The target is a bacterial peptidase A2 domain-containing protein, possibly one domain of it: MGLVKVVADIGLNRDDLQEIEFLVDTGSFYTFLPADLAESMGIDFPVASRVIMADSREADIRVGVAYLRLQDREGGIMVAAMNVPMPLLGASALEILGLKVDPVSEVLEHSRPFGPWALVGLVAFADTQQDGSLREAKLE

The starting binder is a nanobody (VHH), numbered sequentially rather than by an antibody scheme: QLQLVESGGGLVQAGGSLRLSCTASGSAFAMGWFRQGPGKEREFVAYIFAFITETYYADSVKGRFTISRDNAKNTLYLQMNSLKSEDTAVYYCAAIEFFSPSPTVWGKGTRVTVSS

Structure prediction before any mutation:
């Protein structure tokens, strides 16, 4: 799979967004923002977390929430600050918005037929369970 | 695992108001309210994200209900005004954890009865 870049709007809420280009990185759980960029948008990272890097080293990061609009999907996503050369769009953001990367065409497609998170909130997140019982999603 | 405790349910006359509360044992990425009326499926009411000012409401409650959050207290509120008989339901607090592979957590619910 080659490099996949997408343009999305990100910020504090649907009325306070900035257009940013992301490199799609499905190997990363969090969406990573350069700290200077996040600061310029007023995005905070109040929660401490620990991640395992690709080389098996552990790193401490700080996590927060931002609002993302990407194609016809939008909702809150988990973000972290890191010294990266450009913003990275992580797996959890794609999962929340119901999007996936087509490995052949290298574009984003819908992973499910309905609805951005914003229209259904936690119901859309629960619909990843597909049974109305609101079971937890499994990571594999 | 995050735990959620709802309170504030009760009996109220149509046109009245109630405020529901939900206290979480820790920080959540998102929190919201769902409800299940007699003989009905559970339905979305409202949700809010942590640390940002984005909220959502079901069409049936827009303008009457207000969701809010006190991040310092890990507490979610639902202010319900202009209550109608169709608002009668068990109201469930729900949350999405930041760091869990099984992220969705539910409270036990609090009963709201709107009488005419």

The site centres on a largely nonpolar face of the target's strands. Binder Phe29 lies against target Val65, Gly76, Ile77, Met78 and Ile96, while binder Phe98 covers target Val47, Val63, Val65 and Met78. At a polar edge, binder Glu54 forms a salt bridge with target Arg14, and a hydrophobic stretch from target Trp117 to Val123 offers further surface. All structures and binding effects here are computed predictions, not experimental measurements. Each step is compared with the template, meaning the best design so far.

Step 1 puts valine in place of Ile52 and valine in place of Pro103, and is predicted to weaken binding. Binder Ile52 rests on target Val65 and Tyr67, whereas Pro103 has no stable partner. The variant cannot be placed reliably on the target, so the cause is unclear, and the template stays.

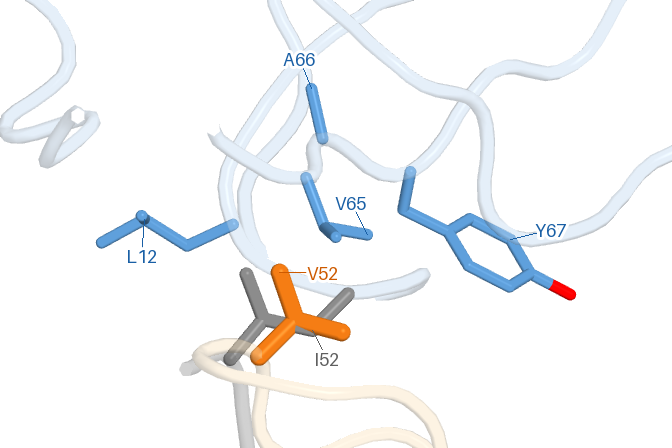
Valine in place of binder Ile52, with the old side chain gray, the new one orange, and target Leu12, Val65, Ala66 and Tyr67 blue. These views use one predicted model apiece and draw its polar contacts as dashes; the text follows the consensus of the predictions, so the two can differ.

Step 2, valine in place of Thr104, leaves predicted binding about the same. Threonine grazes target Glu136; in a shifted pose, valine meets target Ala126 and binder Tyr47 reaches target Val120. These nonpolar contacts bring no net benefit, and the edit is set aside.

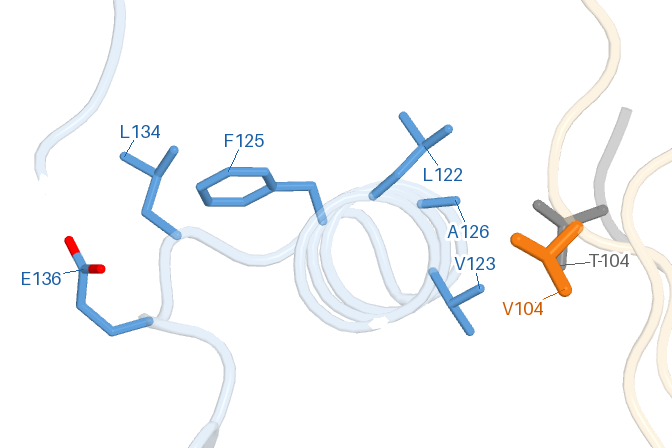
Valine in place of binder Thr104, near target Val123, Ala126 and Glu136.

Step 3 tries valine in place of Phe49, with essentially no predicted change. The ring lies over target Gly75 and Gly76, while valine only brushes target Val65 and Gly76, and binder Glu54 slips off target Asn13. The ring alone seems to contribute little, and the template is unchanged.

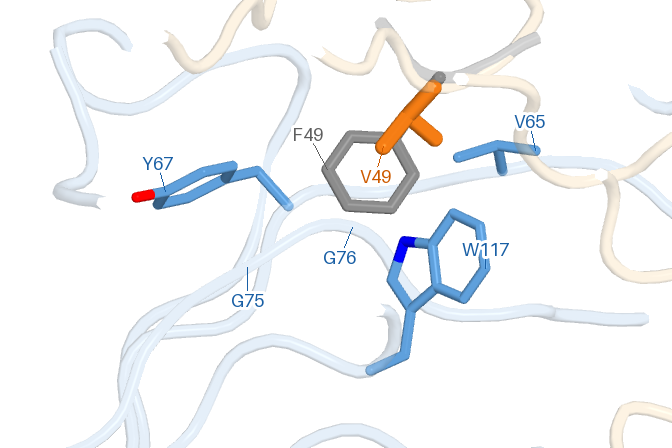
Valine in place of binder Phe49, near target Val65, Gly75 and Gly76.

In step 4, tyrosine in place of Phe98 and lysine in place of Thr104 give a large predicted loss and are dropped. No dependable pose emerges. A hydroxyl may be costly among the target valines and methionine surrounding Phe98, but the lysine could also be responsible.

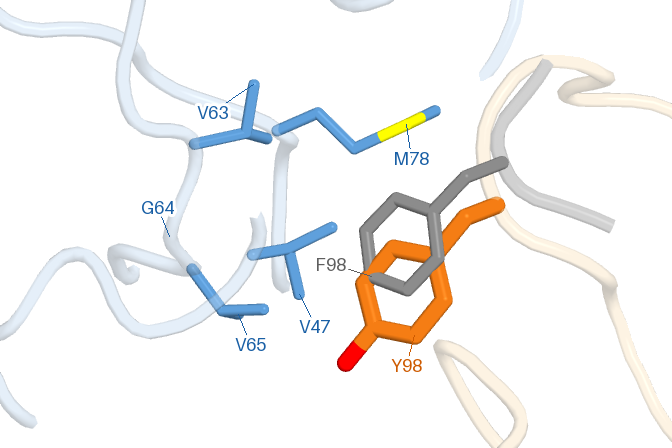
Tyrosine in place of binder Phe98, near target Val47, Val63, Val65 and Met78.

Step 5, leucine in place of Phe98 alone, is predicted to weaken binding greatly, so phenylalanine stays. The variant's position on the target is again uncertain. Since leucine is also hydrophobic, this template probably depends on the ring's size or flat shape to span the patch.

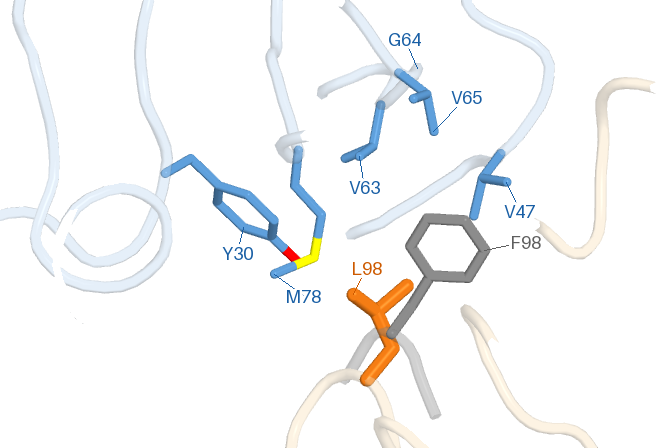
Leucine in place of binder Phe98, near target Val47, Val63, Val65 and Met78.

Step 6 combines tyrosine in place of Phe49 with glutamate in place of Pro103, for a predicted gain. The ring at 49 moves from target Gly75 and Gly76 to target Tyr67 and Gly76, and now hydrogen-bonds to the Gly76 backbone. As the pose adjusts, binder Pro101 reaches target Met78. Glycine leaves its backbone accessible to a hydroxyl, and Glu103 finds no lasting partner, so tyrosine is the likelier contributor, though it is not tested alone. Both edits enter the template.

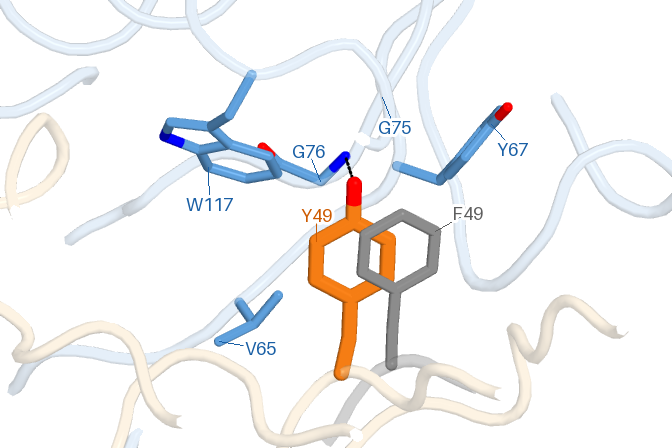
Tyrosine in place of binder Phe49, near target Tyr67, Gly75 and Gly76.

With valine in place of Ile52 and proline in place of Thr53, step 7 gives a predicted loss. The shorter valine keeps target Leu12 and Val65 but gives up Ala66 and Tyr67. Proline touches target Leu12 and Asn13 without threonine's hydrogen bond to Asn13, and binder Tyr47 leaves target Leu119. Either edit could account for the loss, and neither is kept.

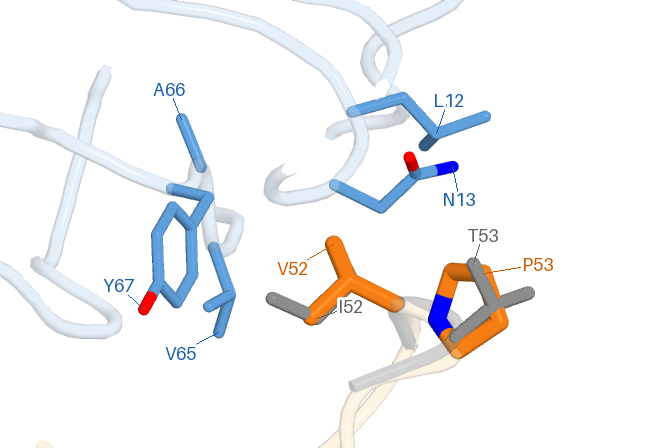
Valine in place of binder Ile52 and proline in place of Thr53, near target Leu12, Asn13, Val65 and Tyr67.

Step 8 puts tryptophan in place of Phe29 and leucine in place of Phe98, and is predicted to weaken binding. Despite its size, tryptophan loses target Ile77 and Met78, while leucine retains only target Val47. Binder Thr53 gains a backbone hydrogen bond with target Leu12, but binder Tyr56 loses its bond to target Tyr67. Poorer coverage of the nonpolar face is a plausible cause, and the template stands.

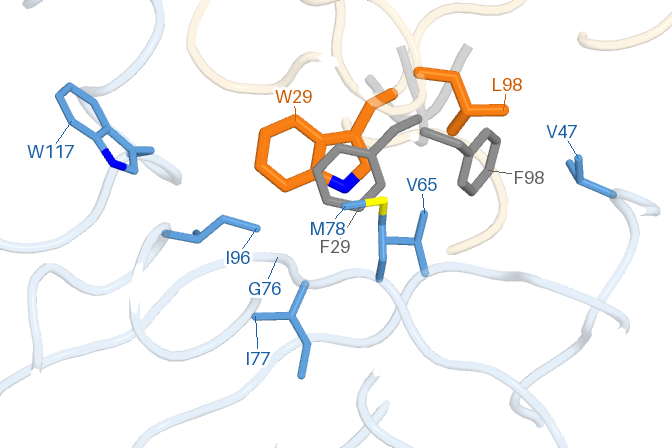
Tryptophan in place of binder Phe29 and leucine in place of Phe98, near target Val47, Val65, Ile77 and Met78.

Step 9, isoleucine in place of Tyr56 and valine in place of Phe99, is predicted to be roughly neutral. Tyr56 contacts target Arg14 and Leu119 and hydrogen-bonds to Tyr67, whereas isoleucine merely skims Arg14. Valine loses Phe99's hold on target Tyr30 and Ser49. Both rings appear dispensable, unless the altered pose compensates. The edits are not carried forward.

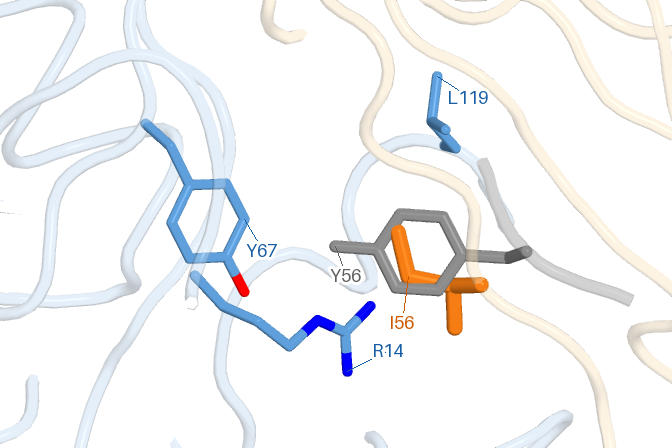
Isoleucine in place of binder Tyr56, near target Arg14, Tyr67 and Leu119.

In step 10, leucine in place of Phe98 and serine in place of Phe99 make little predicted difference, and the template stays. Leucine holds target Val47 and Met78 but not Val63 or Val65, and serine only grazes target Phe29. The binder resettles, bringing its Phe34 against target Val120. The contacts do not explain the contrast with step 5; the cost of leucine apparently depends on the surrounding sequence.

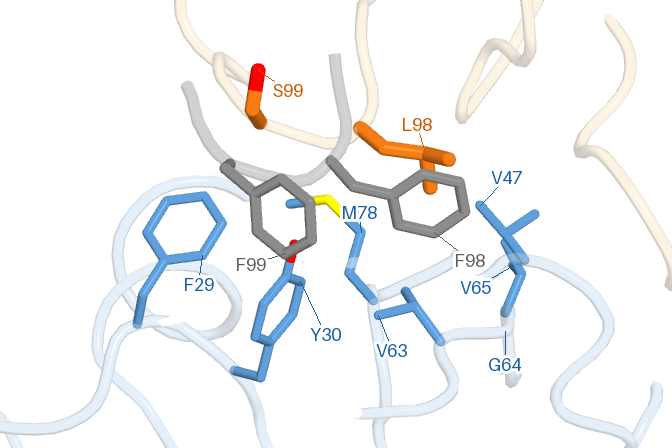
Leucine in place of binder Phe98 and serine in place of Phe99, near target Phe29, Tyr30, Val47 and Met78.

Step 11 brings valine in place of Pro101, proline in place of Glu103 and tryptophan in place of Thr104, and is predicted to strengthen binding. Pro101 touches target Phe29, Met78 and Ile96, with a backbone hydrogen bond to Trp117; valine instead sits against the helical target residues Ser92, Glu95 and Ile96. Position 103 remains without a steady partner. Where Thr104 also had none, tryptophan lies against target Ala118 and Gly121 and hydrogen-bonds to the Ala118 backbone. An indole offers both a broad surface and an NH donor, which may suit these small residues. The edits share the credit and all join the template.

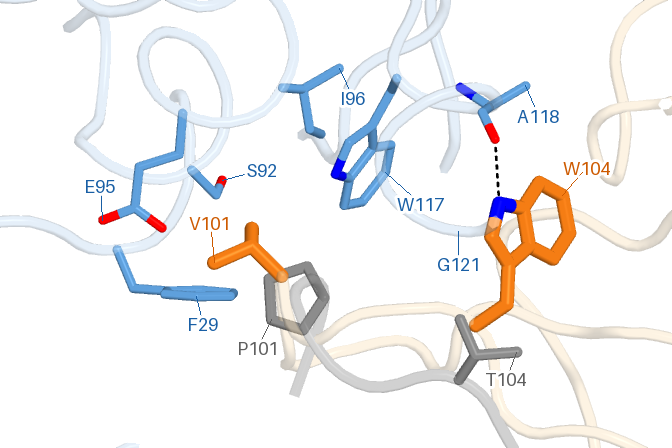
Valine in place of binder Pro101 and tryptophan in place of Thr104, near target Ser92, Glu95, Ile96, Ala118 and Gly121.

Step 12, tyrosine in place of Phe51, yields a predicted gain and becomes the template. Either ring rests on target Pro46 and Val47, so local contacts do not explain the result. The benefit may come from the accompanying change of pose, in which binder Phe29 reaches target Leu119, and binder Phe44 and Tyr47 meet target Trp117.

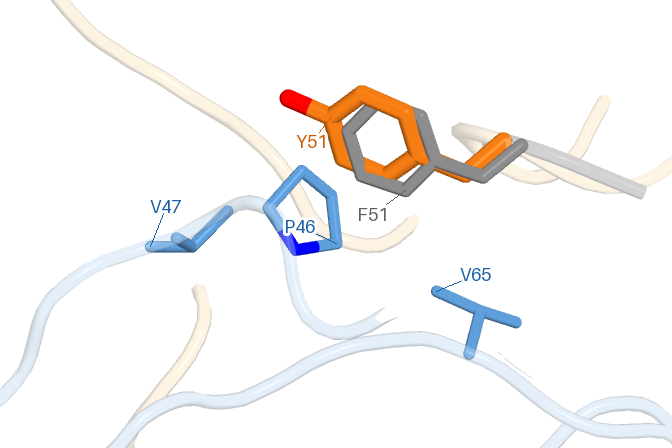
Tyrosine in place of binder Phe51, near target Pro46, Val47 and Val65.

Step 13 pairs leucine in place of Phe99 with tyrosine in place of Trp104, for a predicted loss. Leucine keeps target Tyr30 and trades target Ser49 for target Phe29. Tryptophan, in this template, contacts target Leu119 and Val123 and bonds to the Leu119 backbone; tyrosine lies on target Trp117 and Gly121 without that bond. Binder Phe29 also loses target Leu119, and binder Phe44 loses target Trp117 and Val120. Earlier tolerance at 99 points tentatively to the edit at 104. Neither is kept.

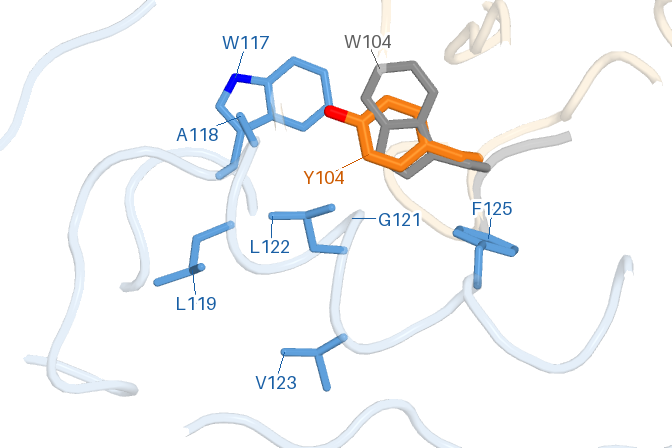
Tyrosine in place of binder Trp104, near target Trp117, Leu119, Gly121 and Val123.

In step 14, tryptophan in place of Phe29 and methionine in place of Ile52 are predicted to weaken binding sharply. Tryptophan keeps target Met78, Ile96 and Leu119 but loses Val65, Gly76 and Ile77. Methionine adds target Tyr67, and binder Phe99 gains target Val47 and Val63, yet binder Tyr47 and Tyr49 both leave target Leu119. As in step 8, the larger ring may fit poorly at 29, although neither step isolates it. The template stands.

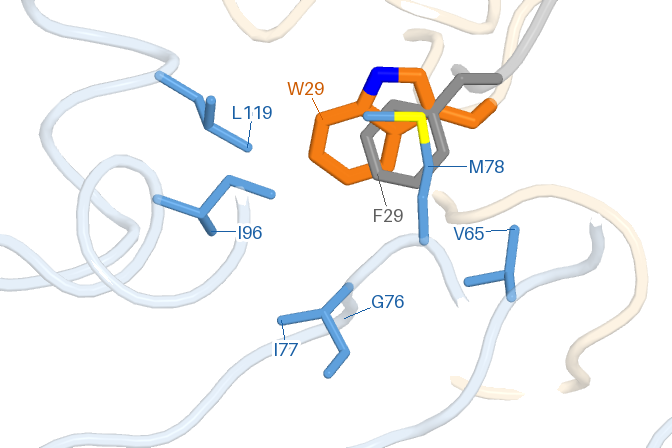
Tryptophan in place of binder Phe29, near target Val65, Ile77, Met78, Ile96 and Leu119.

Step 15, arginine in place of Phe29 and leucine in place of Trp104, produces a large predicted loss and is discarded. Without a trustworthy pose, the explanation rests on chemistry: arginine would bring a charge into the nonpolar site around target Ile77 and Met78, and leucine's side chain cannot donate tryptophan's hydrogen bond.

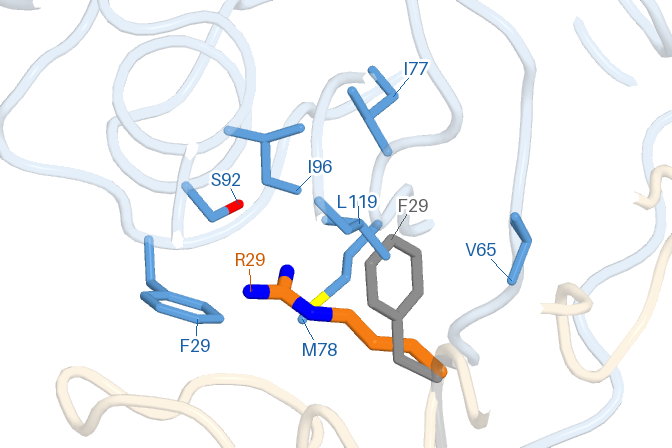
Arginine in place of binder Phe29, laid onto the template's pose near target Val65, Ile77, Met78 and Ile96.

Step 16 sets lysine in place of Tyr47 and phenylalanine in place of Tyr49, and the predicted loss is large. Binder Tyr47 lies against target Trp117, Leu119 and Val120 and bonds to the Leu119 backbone, whereas lysine scarcely reaches Ala118 and Leu119. Phenylalanine returns to target Gly75 and Gly76 without the hydrogen bond to Gly76. Binder Thr53 and Phe99 gain contacts, but binder Phe29 and Phe44 lose theirs with the stretch around target Leu119. The tyrosines may help hold this pose, though their effects cannot be separated, and both stay.

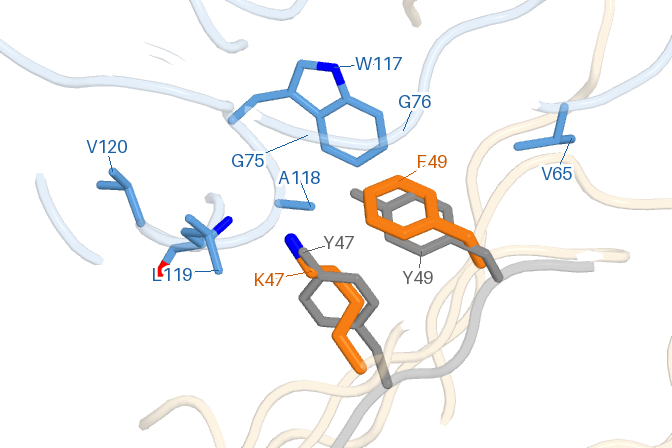
Phenylalanine in place of binder Tyr49 and lysine in place of Tyr47, near target Gly76, Trp117, Leu119 and Val120.

The best design overall is the template from step 12: QLQLVESGGGLVQAGGSLRLSCTASGSAFAMGWFRQGPGKEREFVAYIYAYITETYYADSVKGRFTISRDNAKNTLYLQMNSLKSEDTAVYYCAAIEFFSVSPWVWGKGTRVTVSS

It differs from the start by Tyr49, Tyr51, Val101 and Trp104, with position 103 back at proline. It is predicted to bind far more strongly than the starting design, and its interface is modelled with confidence.

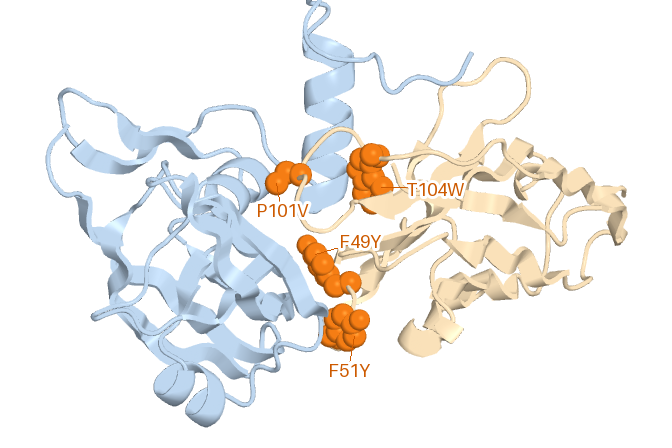
The whole final complex, with the target pale blue, the binder pale orange and side chains that differ from the start as orange spheres.

The predictions favor phenylalanine at binder positions 29 and 98, covering the nonpolar face around target Val65 and Met78, with isoleucine at 52 alongside. Around this core they favor aromatic side chains that also hydrogen-bond to the target backbone: Tyr49 to target Gly76, and Tyr47 and Trp104 to target Leu119. Tyrosine is preferred to phenylalanine at 51. The best design also sets Val101 against the target helix at Ser92 to Ile96, Phe44 against target Trp117 and Val120, and Glu54 against target Arg14, although positions 44 and 54 are never varied. Positions 56 and 99 look more permissive.

The edits to avoid, mostly on evidence from paired changes, are extra bulk or charge at 29, a shorter side chain at 52, and replacements at 47, 49 or 104 that give up the backbone hydrogen bonds. Replacing Phe98 is also risky, since leucine there escapes a predicted loss in only one of the backgrounds tried.